# Tuning a nanobody against a bacterial dehydratase

The target was a putative bacterial pterin-4-alpha-carbinolamine dehydratase: MHALTETELEVALSDLEGWEIEKDKLTKLFTFESFRDAMSFLMRLAFEVEEMNHHPEIENVYNKVRFSLTTHDAGSKVTEKDVKLARQIEKLY

The starting binder was a nanobody: QVQLVESGGGLVQPGGSLRLSCAASGFTFSSYFMTWVRQAPGKGPEWIATIIQDGSALYADSTKGRFTISRDNAKNTLYLQMTSLKPEDTALYYCARFYYRGGILYFDFYRGPGTQVTVSS

Here is the predicted structure of the unmutated complex.
């Protein structure tokens, strides 16, 4: 499994508005209109995550959801799998 | 060990009703979010409804007002009451569990084999 280089991360982040690297994880906070909307989004996303076989860390407080993406097999660093997942999350949002 | 077994599907005419059941075993049922999902031929899975540990329910827009999710923690059983059924509700319906605690969603995802619902004249 291959962690992205700093240059590769910069390229990926150029197309991922609001995403940043925090503690070696690709991270973004999303805000929804309500808790129901946040949970509905998470339920729809769950099946995409299972199909990709790549799972984000998800924190939810009311109408806010924080995603933190990393690849365990790559020493808990960001890989192309994480970038693909971030793009899928943006597509569903 | 962990088992989810759906039942109650069948053939029904448009406008009809069905009640689906999902029997759970091998885990602490009351500790999980329980969810109904459907998958029509050639389509991806579609979230229908989720019931939280405290009995609160969340519904997808496509089925809101027509479907009711409920749970009986004493019987380890999840239900979906479906009314005003339409041909587009034809799908394989299955239940699933999610572990959600302290604001964190854990993908301890498990699902059953499903029960077929067919809505046709």
């Amino acid at each position: 499994m291959h962690a992205l280089t700093e240059t590769e991360l910069e390229v990926a982040l150029s197309d991922l508005e609001g995403w940043e690297i925090e503690k070696d994880k690709l991270t973004k906070l999303f805000t929804f209109e309500s808790f129901r909307d946040a949970m509905s989004f998470l339920m729809r996303l769950a099946f995409e995550v299972e199909e990709m076989n790549h799972h984000p860390e998800i924190e939810n407080v009311y109408n806010k959801v924080r995603f933190s993406l990393t690849t365990h097999d790559a020493g808990s660093k960001v890989t192309e799998k994480d970038v693909k997942l971030a793009r899928q999350i943006e597509k569903l949002y | 060990q962990v088992q989810l077994v759906e039942s109650g599907g069948g053939l029904v005419q448009p406008g009809g009703s069905l009640r689906l059941s999902c029997a759970a075993s091998g885990f602490t049922f009351s500790s999980y979010f329980m969810t109904w999902v459907r998958q029509a031929p050639g389509k991806g899975p579609e979230w229908i409804a989720t019931i939280i540990q405290d009995g609160s329910a969340l519904y997808a827009d496509s089925t809101k007002g027509r479907f009711t999710i409920s749970r009986d923690n004493a019987k380890n059983t999840l239900y979906l009451q479906m009314t005003s059924l339409k041909p587009e509700d034809t799908a394989l319906y299955y239940c699933a569990r999610f572990y959600y605690r302290g604001g964190i969603l854990y993908f301890d995802f498990y699902r059953g084999p499903g029960t077929q619902v067919t809505v046709s004249s």

The site included a largely hydrophobic helical surface around target M39, M43, A46 and F47, a loop bearing H55 and P56, and a strand running from I58 to N60. The nanobody met the helical surface with its framework and all three CDR loops, while CDR3 also reached the target's loop and paired with its strand.

All structures and binding effects described here were computed, not measured. Residues are numbered sequentially along each chain, without an antibody numbering scheme. Each mutant was built on and compared with the parent, the best design at that point.

## CDR3 beside the target's helix and loop

F109Y was predicted to boost binding and became the parent. Both rings lay against target F47 and E50. A hydroxyl may suit this border between hydrophobic and charged surface, but the unchanged contacts did not explain the gain.

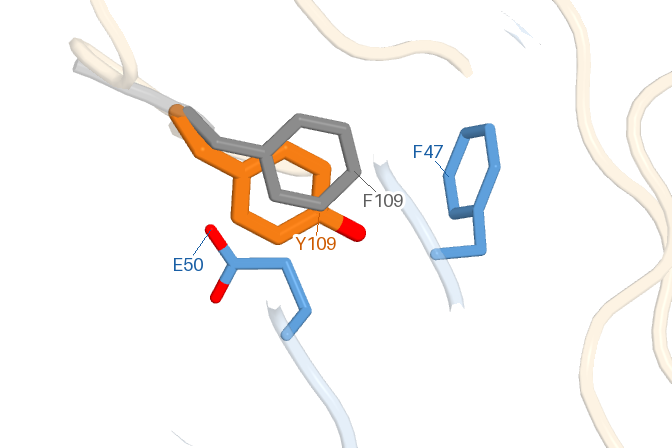
F109Y beside target F47 and E50, with the old side chain gray, the new one orange and target residues blue. The close-ups each come from a single predicted structure, whose polar contacts are dashed; the text goes by what most predictions agree on, which may be fewer bonds.

Y109W underperformed in silico, so tyrosine stayed. Tryptophan kept the same neighbors, reached target A46 and hydrogen-bonded to E50. However, binder G103 lost its backbone hydrogen bond with target N60, and binder L105 lost contact with target M43. Accommodating the larger ring may have cost more elsewhere in CDR3 than it gained locally.

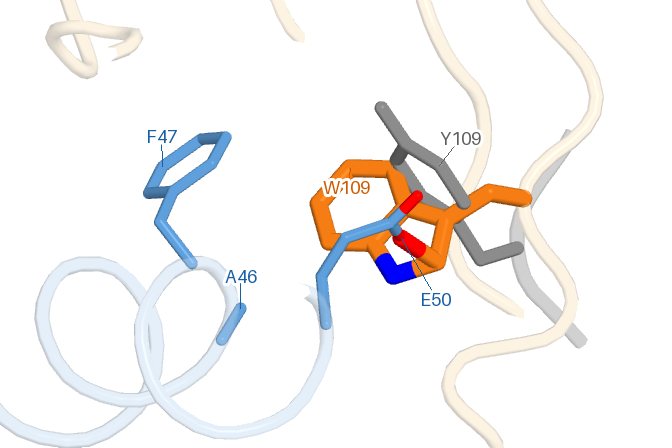
Y109W with target A46, F47 and E50.

F107W left predicted binding about the same and was not kept. Like phenylalanine, tryptophan touched target A46, V49, H55, P56 and I58. It added a hydrogen bond to the P56 backbone, perhaps offset by binder L105 losing its packing against target L42 and M43.

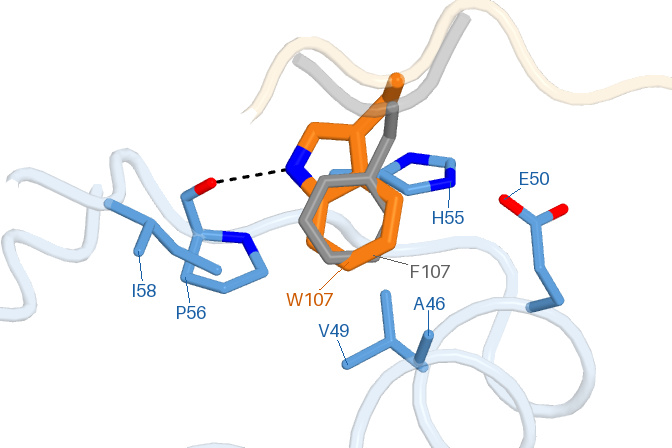
F107W among target A46, V49, E50, H55, P56 and I58.

## CDR2 and CDR3 across the site

L58E in CDR2, combined with F107S, was predicted to destabilize the complex severely and was rejected. In the parent, binder L58 rested on target R36 and M39, while binder F107 sat where helix, loop and strand met. The mutant could not be placed reliably on the target. Trading hydrophobic side chains for polar ones probably removed important packing, though neither mutation was tested alone.

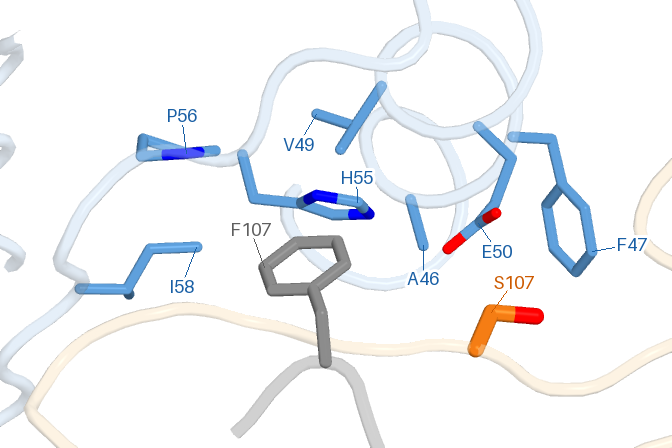
F107S, laid onto the parent's pose, with target A46, F47, V49, E50, H55, P56 and I58.

The CDR3 mutation Y100L was predicted to diminish binding and was dropped. Tyrosine had touched target M39 and N60 and hydrogen-bonded to N60. Leucine, whose side chain cannot form such a bond, touched target I58 instead. The backbone bond from binder G103 also moved from target N60 to I58, suggesting a less favorable alignment along the strand.

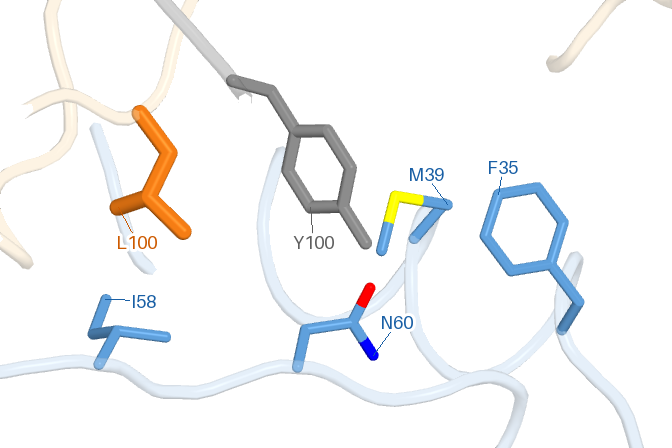
Y100L with target F35, M39, I58 and N60.

F107L outperformed the parent in silico and was carried forward alongside Y109. Leucine gave up target V49 but retained A46, H55, P56 and I58. This spot apparently did not require an aromatic ring, and a smaller, branched hydrophobic side chain may have fitted more comfortably.

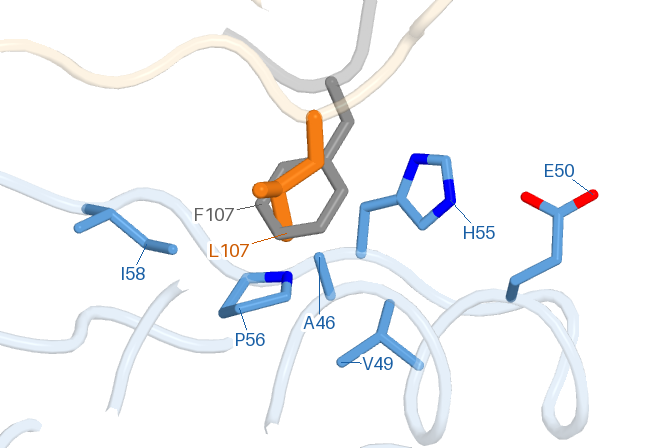
F107L among target A46, V49, E50, H55, P56 and I58.

## CDR3 on the helical face and the strand

With F98H, the complex was predicted to be destabilized, and the parent stood. Phenylalanine had covered target M43, A46 and F47, whereas histidine kept only M43. Binder Y109 also lost target F47, although binder R111 gained a salt bridge with target E50. A polar ring was probably a poor match for this hydrophobic patch.

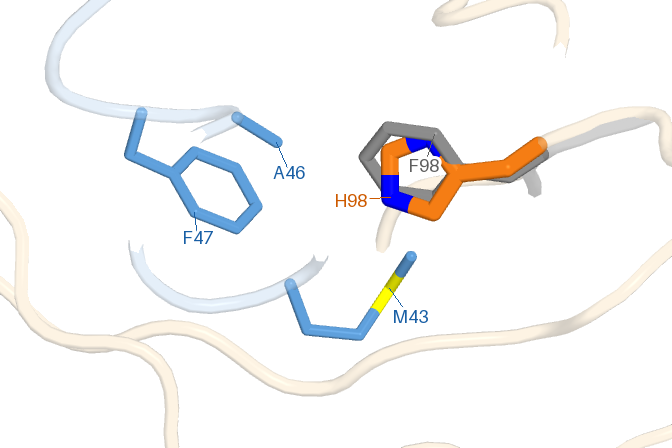
F98H facing target M43, A46 and F47.

I104L made little difference to predicted binding and was not adopted. Isoleucine had only grazed target I58, and leucine leaned on target E59 instead. The exact branching of this side chain seemed to matter little.

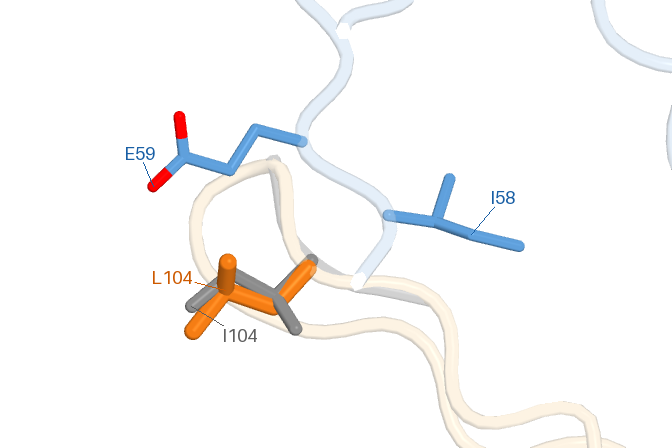
I104L beside target I58 and E59.

Y100H performed on a par with the parent in silico, so tyrosine remained. Histidine lost the packing against target M39 and N60 but preserved the hydrogen bond to N60. Read alongside Y100L, this suggested that the polar link mattered more than the packing.

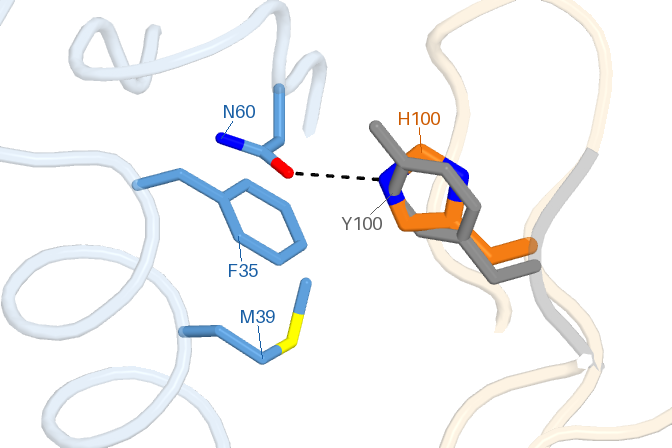
Y100H with target F35, M39 and N60.

Predicted stability was essentially unchanged by F98M, which was set aside. Methionine lost target A46 but held M43 and F47, and binder F33 gained contact with target M43. Compared with histidine, it suggested that nonpolar coverage of M43 and F47 counted for more than aromaticity.

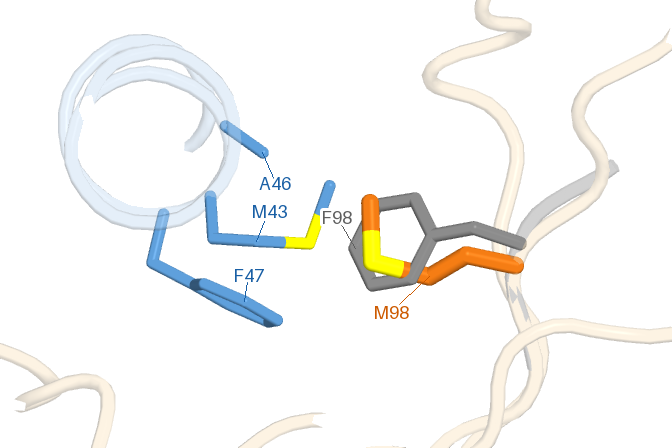
F98M facing target M43, A46 and F47.

The double mutant carrying L105Q and L107H underperformed in silico and was discarded. Binder L105 had packed against target L42 and M43 and shared a backbone hydrogen bond with target I58; glutamine made no lasting contact. Histidine at 107 only brushed target H55, losing A46, P56 and I58. Polar groups probably loosened this stretch of CDR3, but their separate effects were unknown.

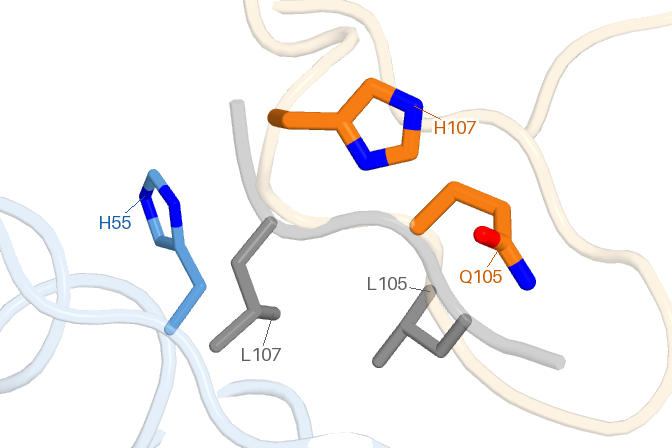
L107H and L105Q with target H55, the parent laid onto the mutant's pose.

Together, F98M and G103T were predicted to diminish binding sharply, and neither was kept. No reliable pose emerged to show what became of the contacts that binder F98 made with the helix or binder G103 with target N60. Because F98M alone had been neutral, G103T was the likely cause, by itself or in combination. Glycine allows backbone shapes that threonine resists, and pairing with the strand may have required one.

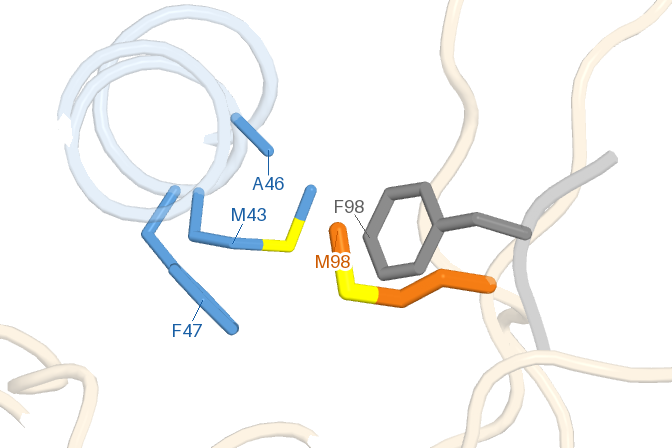
The F98M mutation of the double mutant, with target M43, A46 and F47.

## The three CDRs around the helical surface

F33Y in CDR1 was predicted to destabilize the complex greatly, so phenylalanine stayed. Both rings touched target M39, but binder A57 lost its backbone hydrogen bond to target R36. The hydroxyl may have been hard to accommodate, although the contacts only partly explained so large an effect.

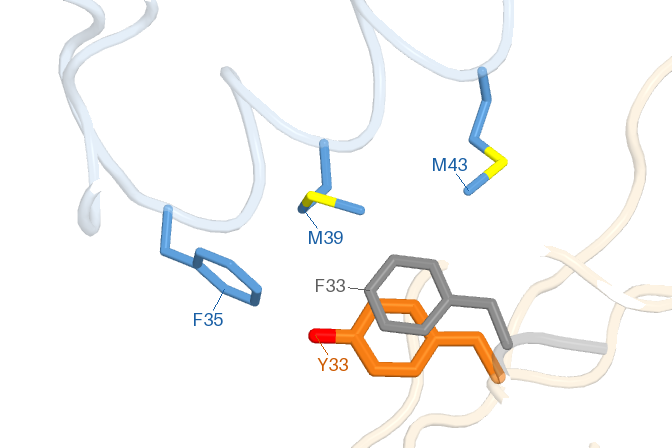
F33Y near target F35, M39 and M43.

Pairing Y100H with L107Y gave a mutant that underperformed in silico and went no further. Histidine again kept only the hydrogen bond to target N60. Tyrosine retained leucine's partners, added target V49 and bonded to the target L42 backbone. Meanwhile, binder T35 lost target F47 and binder L105 lost target M43. The earlier neutrality of Y100H pointed toward L107Y as the cause.

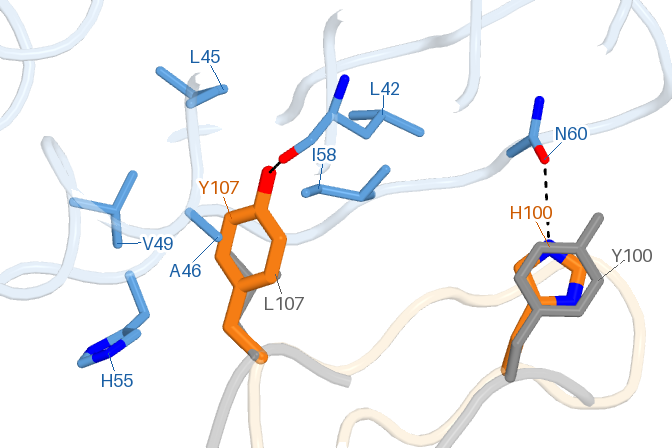
L107Y and Y100H with target L42, L45, A46, V49, H55, I58 and N60.

L107Y alone was predicted to diminish binding, leaving leucine in place. Here tyrosine touched target E50 and H55, abandoning A46, P56 and I58. Its contacts differed between the two mutants, suggesting that the bulky, hydroxyl-bearing ring found no fit as favorable as leucine's.

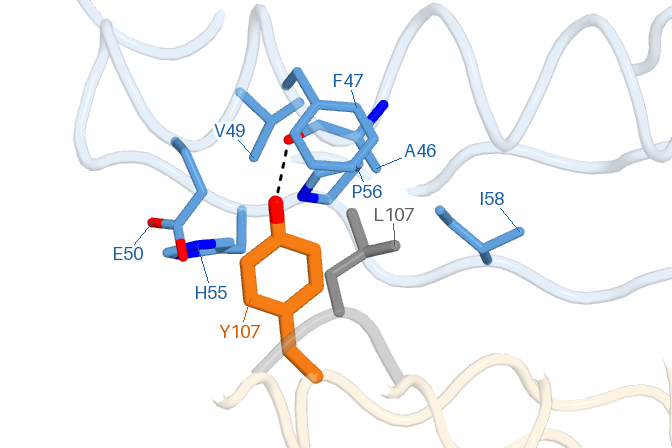
L107Y among target A46, F47, V49, E50, H55, P56 and I58.

I52L in CDR2 and F98L in CDR3 were jointly predicted to stabilize the complex, and both were kept. Binder L52 settled against target F35, which isoleucine had scarcely reached, while binder L98 held target M43 and F47 without A46. Elsewhere, binder W47 gained a backbone hydrogen bond to target E48, and binder F33 and A96 reached target M43 and F47, respectively. Some packing was lost, including that of binder Y109 on target E50. The helical surface may have seated better overall, but neither mutation could be credited alone.

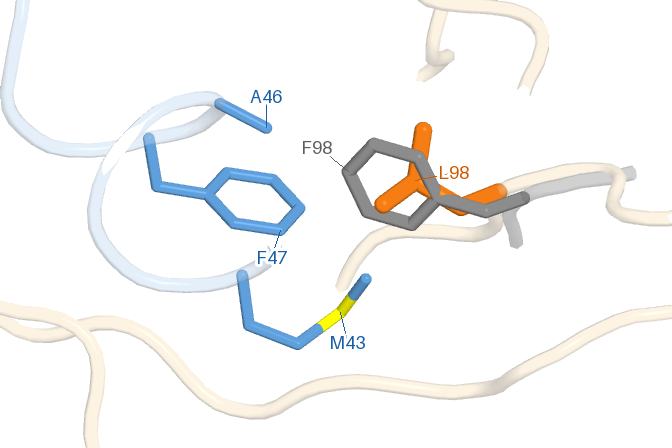
The F98L mutation of the double mutant, with target M43, A46 and F47.

## The whole interface

This last mutant was the best design overall. It carried I52L, F98L, F107L and F109Y, far outperformed the start in silico and had a confidently predicted interface.

Its sequence was: QVQLVESGGGLVQPGGSLRLSCAASGFTFSSYFMTWVRQAPGKGPEWIATILQDGSALYADSTKGRFTISRDNAKNTLYLQMTSLKPEDTALYYCARLYYRGGILYLDYYRGPGTQVTVSS

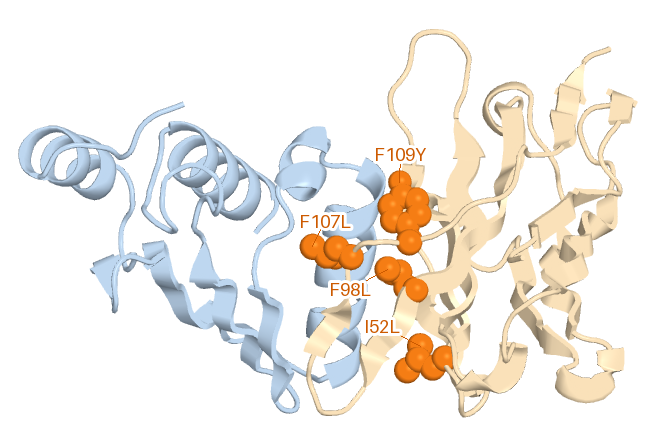
The final complex, with the target pale blue, the binder pale orange and side chains that differ from the start as orange spheres.

Against this target, the predictions favor hydrophobic coverage of the helical surface. That means binder F33 on target M39 and M43, and a nonpolar side chain at binder 98 over target M43 and F47, with the L52 and L98 pair doing best. Binder W47 and L58 extend this coverage. Leucine is favored at binder 107, beside the target's loop, and tyrosine at 109, against target F47.

Along the strand, the predictions favor keeping binder G103 and L105, whose backbones pair with target N60 and I58, plus a hydrogen-bonding ring such as tyrosine or histidine at binder 100. Binder 104 accepts isoleucine or leucine.

In the binder, they argue against tyrosine at 33 or 107, histidine at 98, leucine at 100 and tryptophan at 109. On the evidence of double mutants only, they also disfavor threonine at 103 and polar replacements at 58 and 105. A new hydrogen bond is not enough to improve predicted binding when established packing is lost in exchange.